A binder at this site on bacterial 7,8-dihydroneopterin aldolase faced a mixed chemical problem. Nonpolar side chains lay among charged and polar ones across helices and loops, and covering the former risked stripping water from the latter without offering them new partners.

The target sequence was: MSRDVIRMTNMSFYGHHGVDDSERELGGRFSLDVELYCDLRAAGRSDSLHDTVDYKAVYELVRQVEAGCNYKLLEALVHDVAQAVLSRFVVDAVTVRARKQSVPLGGLIDHTEIEIHRTRSDLET

The starting nanobody was: EVQLVESGGGLVQPGRSLTLSCAASGFTIKLALMGWYRQAPGKQRELVAAIELFTPTYADSVKGRFTISRDNAKNSIYLQMNSLRPEDTALYYCARMMGAGPNLRVTYWGQGTQVTVSS

Predicted complex (target, then binder):
């Protein structure tokens, strides 16, 4: 597994995710991080987009996954993001984090965050 | 094992319609980049249409006539081909792809289904 990483941090979305029907209807703010683990040496030597992962394409894919479904659980959202990234791009591994600030827990926290790490062997077949 | 099985090809008259189907097994198409290629006699395979999530793309030669779609419950993609022309005669292949832009490549091919547009 490569030690090199591309980080796309704090991609903010207004999404319709949550367990409660009213929560999904009204929507809320969510943030996503995506970390791509891949060897960056070829791109560093060539200065060529052909030798790296196009972050613009990754951002657009993440946006489409987030927009394409109303998830009940953040676990399902990050699962689909990871699967989509690994299905579309040649990377060794991906880390996906999702954050939700307005969690109805009956107490005070800053946010809830779900983080997963997936390798190419974790692609669903 | 990954399999892509096309169906729906046949002989049709110019101006008519066909729907091609591709059933996938061995992976879930929901989040995959899928597409249709075609190969006319004596020519190279060319991308006709692709779909990822809810975003389709089309070759210029088929825009406005062909529609790609996905049914995640049946793990299948479709190509609705309207206003068919003799130039659309080809072997049509279902494909799963990876990459983007110039790095786009096919990782799995189907066996193909023949479409013949003739009087």

All structures and binding outcomes here came from computation, not experiment. Numbering runs sequentially along each chain, without an antibody scheme, and residues belong to the nanobody unless marked as the target's.

The first variant combined T55D in CDR2 with N103S and R105M in CDR3. T55 had hydrogen-bonded to target Q64, N103 had bonded to the backbone of target H50, and R105 had grazed target V90. The modelled interface deteriorated, and the starting design was kept. No reliable binding pose emerged, so loss of those hydrogen bonds was only a possible cause.

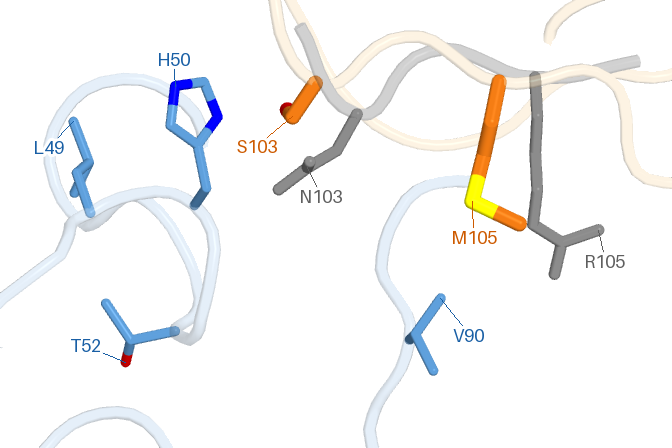
N103S and R105M are shown with target L49, H50, T52 and V90, with old side chains gray, new ones orange and target residues blue. Only one of the repeated predictions is pictured each time, with dashes for its possible hydrogen bonds; only those that persist from model to model count as bonds in the text.

Next came T28S in CDR1 and G99A in CDR3. T28 had no persistent partner, whereas G99 hydrogen-bonded through its backbone to target R88. The modelled interaction got weaker. With the variant's placement uncertain, neither change could be singled out.

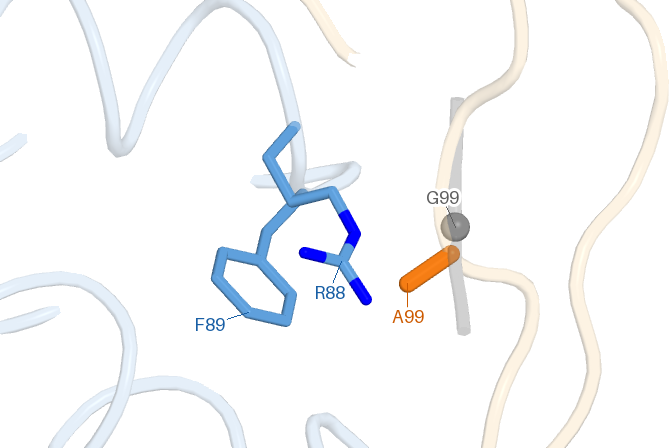
G99A is shown beside target R88 and F89.

G26H and T55E replaced a CDR1 glycine that brushed target T125 and the threonine bonded to target Q64. The pair was expected to reduce affinity. The pose was again unresolved, although two setbacks involving an acid at position 55 hinted that negative charge suited it poorly.

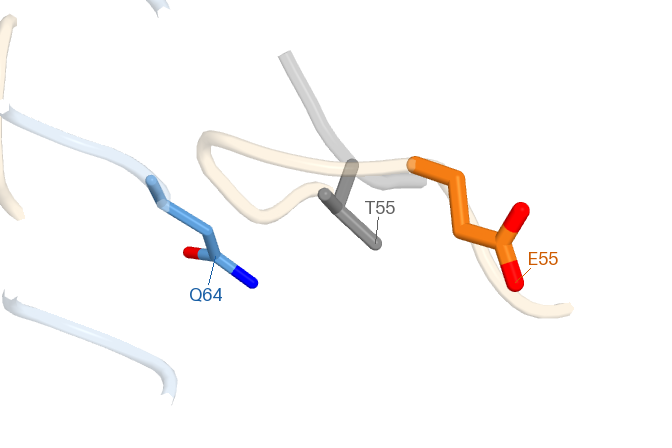
T55E is shown beside target Q64.

G26N and T55N revisited those positions, joined by R96S in CDR3, where the arginine had lightly touched target S87. The modelled interface was essentially unchanged, and the starting design stayed. N26 still brushed target T125, N55 only grazed target Q64, and S96 had no lasting contact. The threonine's hydrogen bond therefore seemed dispensable, at least in this combination.

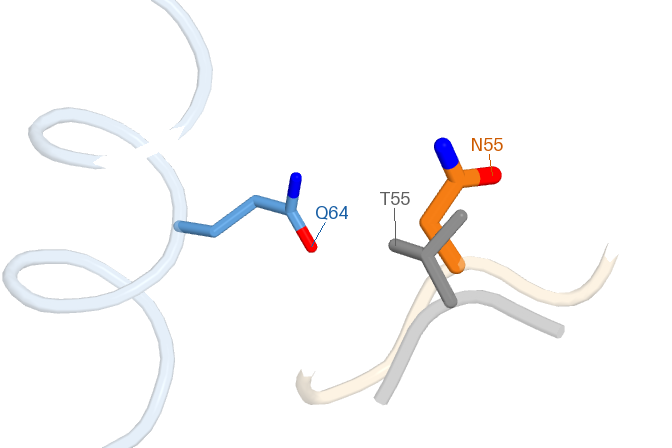
T55N is shown with target Q64.

R96L and N103Y altered the residues that met target S87 and H50, respectively. This variant was expected to be a weaker binder. Tyrosine might have been awkward in the space used by the smaller amide, but there was no trustworthy pose to confirm it.

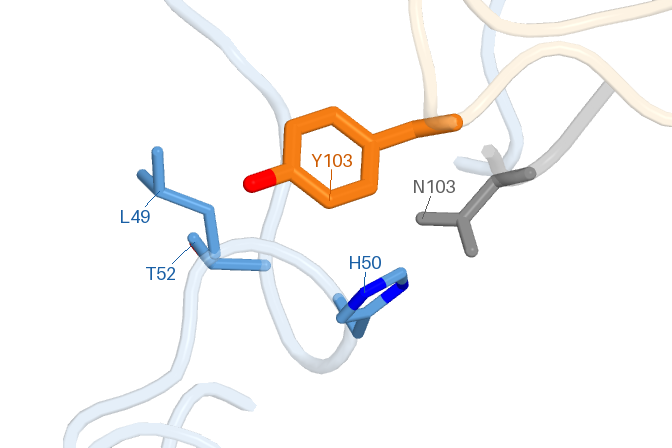
N103Y is shown near target L49, H50 and T52.

L53R changed a CDR2 leucine that lay against target Q64 and V65, together with G99A beside target R88 and R105W near target V90. The modelled interface deteriorated sharply, and the nanobody could not be placed with confidence. Putting a charge against valine was a plausible cost, though the other changes could have contributed.

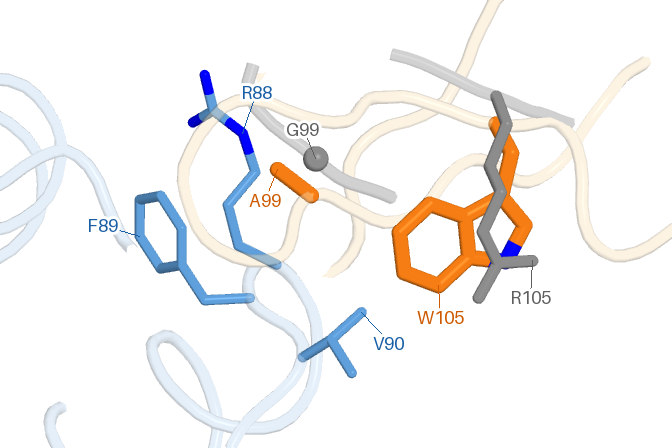
G99A and R105W are shown with target R88, F89 and V90, with the variant laid onto the earlier design's pose.

Within CDR1, T28S was paired with L31F. T28 had lacked a stable contact, while L31 had rested on target D80, Q83 and A84. The modelled interaction got much stronger, making this the best design so far. F31 covered the same helical patch and S28 met target T125. Elsewhere, N103 lost its bond to the target H50 backbone, and R96 came near the like charge of target R120. The broad ring probably covered the small alanine and its neighbours more fully than leucine had, but its contribution was not separated from the serine's.

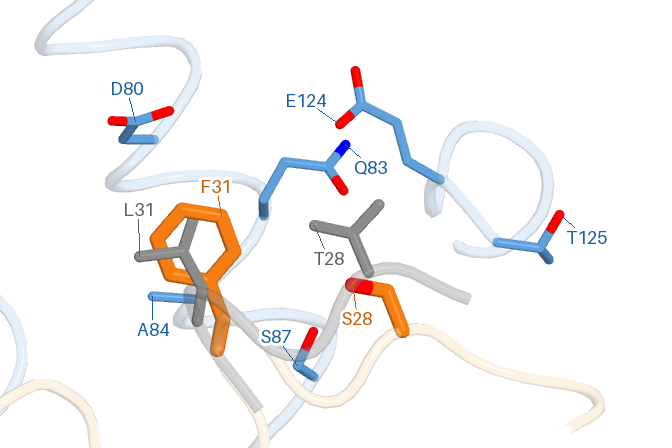
L31F and T28S are shown with target D80, Q83, A84, S87, E124 and T125.

On that new background came L53Y, G99D and G101Q. L53 had contacted target Q64 and V65, G99 had bonded to target R88, and G101 in CDR3 had no regular partner. The combination was expected to reduce affinity greatly. No dependable pose was found; crowding or the loss of two flexible glycines could have been responsible.

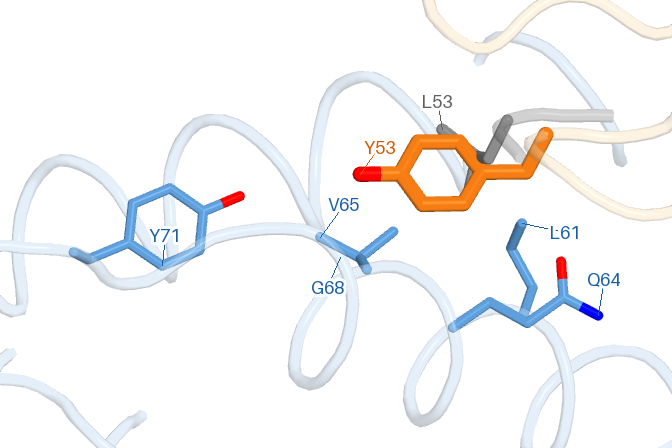
L53Y is shown among target L61, Q64, V65, G68 and Y71.

K30N and F31Y changed a CDR1 lysine, which by now only skimmed its former salt-bridge partner, target D80, and the ring lying on target D80, Q83 and A84. Predicted affinity stayed about level, and neither change was kept. Y31 preserved the packing and hydrogen-bonded to target D80, while N30 made no steady contact. The new bond may only have repaid the cost of taking polar groups out of water.

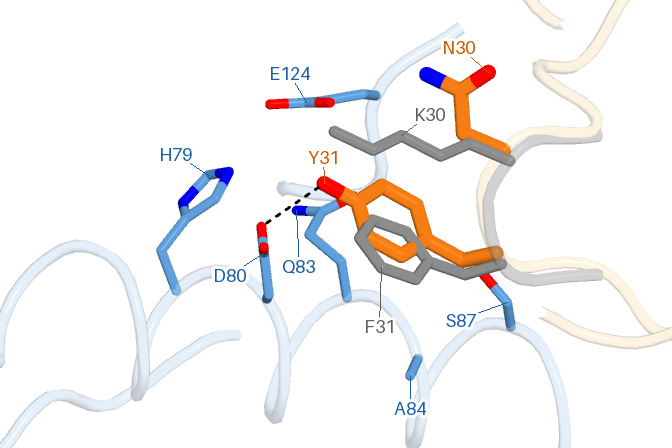
F31Y and K30N are shown with target residues including D80, Q83 and A84.

Another variant put F31H on that same patch, adding G26N and R105E where the old residues had grazed target T125 and H50. The modelled interaction held about steady, so the best design so far stood. H31 kept the packing and bonded to target D80, N26 remained marginal, and E105 had no partner. N103 gained hydrogen bonds to target L49 and H50, while P102 in CDR3 lost one to the latter. Position 31 appeared to accept several flat rings, with no evident reward for extra polar bonds.

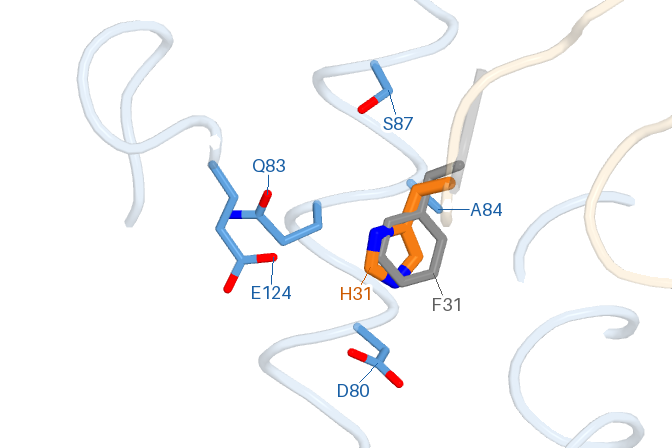
F31H is shown with target D80, Q83, A84, S87 and E124.

F54W enlarged a CDR2 ring that rested on target G68, and G99A added a methyl group to the residue bonded to target R88. The modelled interface improved, and both changes were carried forward. W54 stayed on target G68, while A99 retained the backbone-to-backbone bond and packed against target R88 and F89. S28 also reached target E124, although P102 and N103 gave up contacts around target H50 and T52. A glycine leaves a helix face open to a wide ring, and the methyl added nonpolar contact, so either could have helped. G99A had appeared in two poorer variants, a warning against judging a change by its companions.

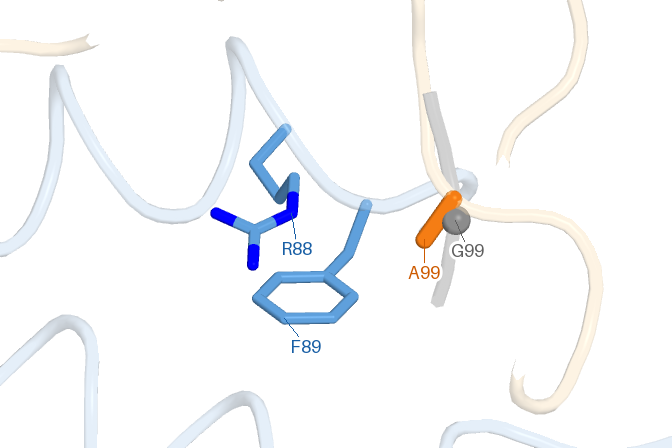
G99A is shown with target R88 and F89.

From there, F31W, W54F and P102D altered the ring on target D80, Q83 and A84, the ring on target G68, and a proline against target L49 and H50. The result was expected to be a weaker binder. W31 additionally reached target V65, F54 remained on target G68, and D102 held only target L49. Contacts from S28 to target E124 and from T55 to target Q64 were lost. Shrinking ring 54 or removing the rigid proline might have been costly, as might the bulk at 31.

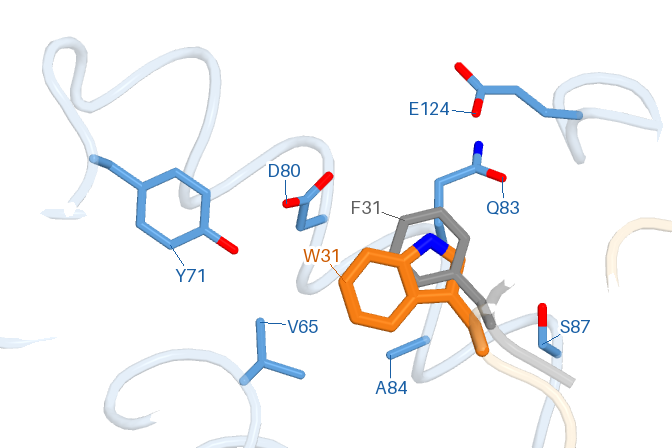
F31W is shown with target residues including V65, D80, Q83 and A84.

T55Y and L104D replaced the threonine bonded to target Q64 and a CDR3 leucine that just reached target R88. The modelled interface was much the same, and the pair was not retained. Y55 lay against target Q64 and D104 formed a salt bridge with target R88, while S28 lost target E124. The gains may simply have balanced the losses.

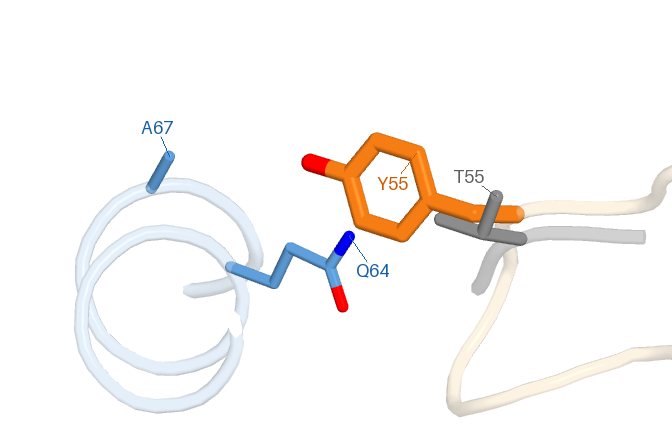
T55Y is shown beside target Q64 and A67.

F31W, on the helical patch around target A84, was then paired with M98E in CDR3, where methionine had nestled against target R88, F89 and V90. The modelled interaction got far weaker. W31 again reached target V65, but E98 only skimmed target S87, R88 and V90. A carboxylate probably could not replace a flexible nonpolar chain there, even near an arginine, though the tryptophan may have shared the blame.

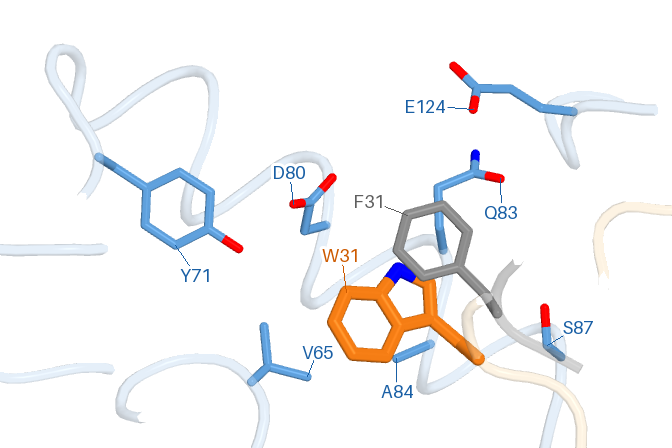
F31W is shown amid target residues including V65, Y71, D80 and A84.

I29V in CDR1 came with M97L and R105K in CDR3. Neither I29 nor R105 had a consistent contact, and M97 only brushed target S87. These changes were expected to enhance affinity, and all entered the best design so far. L97 still brushed target S87, and the other two stayed clear of the target, so the contacts did not explain the gain.

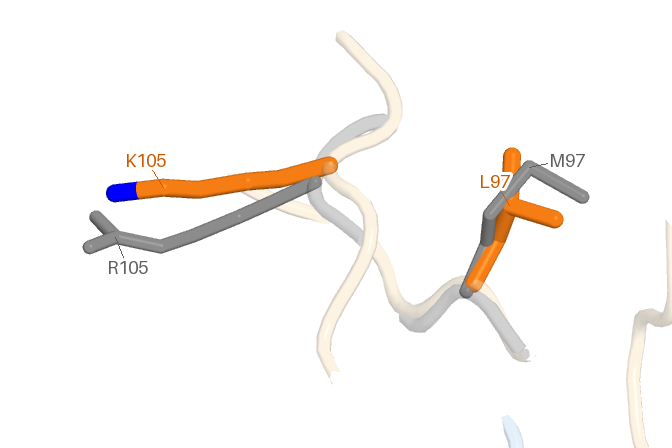
M97L and R105K are shown, with no target residue close enough to draw.

G26Q and L33Y changed CDR1 residues in glancing contact with target T125 and R88, respectively. The modelled interface deteriorated severely, and both were discarded. Q26 remained peripheral, while Y33 pressed against target R88. The ring may have disturbed an arginine that several other residues engaged, but the contacts did not establish that.

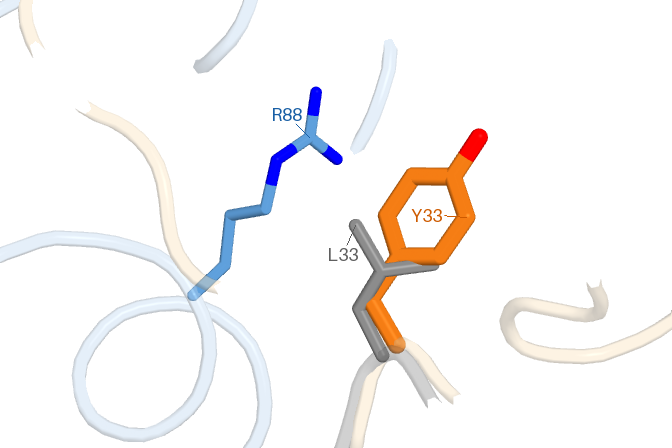
L33Y is shown beside target R88.

The best design overall carried T28S, I29V, L31F, F54W, M97L, G99A and R105K. It had a confidently predicted interface and was expected to be a much stronger binder than the starting nanobody.

Its sequence was: EVQLVESGGGLVQPGRSLTLSCAASGFSVKFALMGWYRQAPGKQRELVAAIELWTPTYADSVKGRFTISRDNAKNSIYLQMNSLRPEDTALYYCARLMAAGPNLKVTYWGQGTQVTVSS

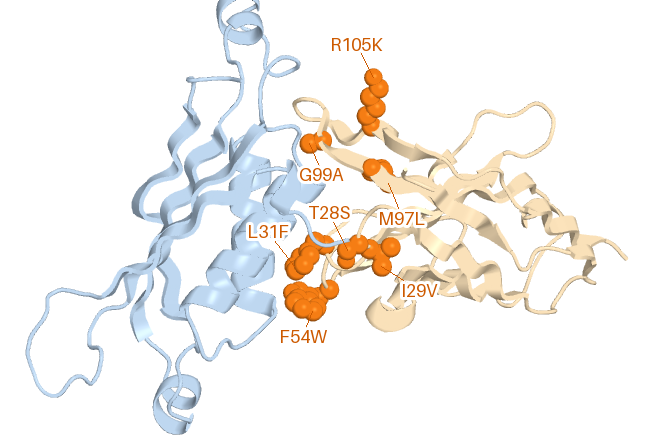
The final complex is shown with the target pale blue, the nanobody pale orange and side chains that differ from the start as orange spheres.

The predictions favored nonpolar coverage around a few polar anchors. On the helices, that meant a medium-sized ring at 31 over target D80, Q83 and A84, leucine at 53 against target Q64 and V65, and tryptophan at 54, which covered target G68 and bonded to the target Q64 backbone. Target R88 was the hub, taking a salt bridge from E52, nonpolar packing from M98 and a backbone bond from the small A99. At the edges, S28 bonded to the backbone of target E124, R96 bonded to that of target S87, and P102 rested on target L49.

Because changes always came in groups, each preference remained an inference. With that caution, the predictions favored avoiding acids at 55, 98 and 99, arginine or tyrosine at 53, tryptophan at 31 and tyrosine at 33. They tended to reward well-fitted packing, whereas an added hydrogen bond or salt bridge was no guarantee of a better modelled interface.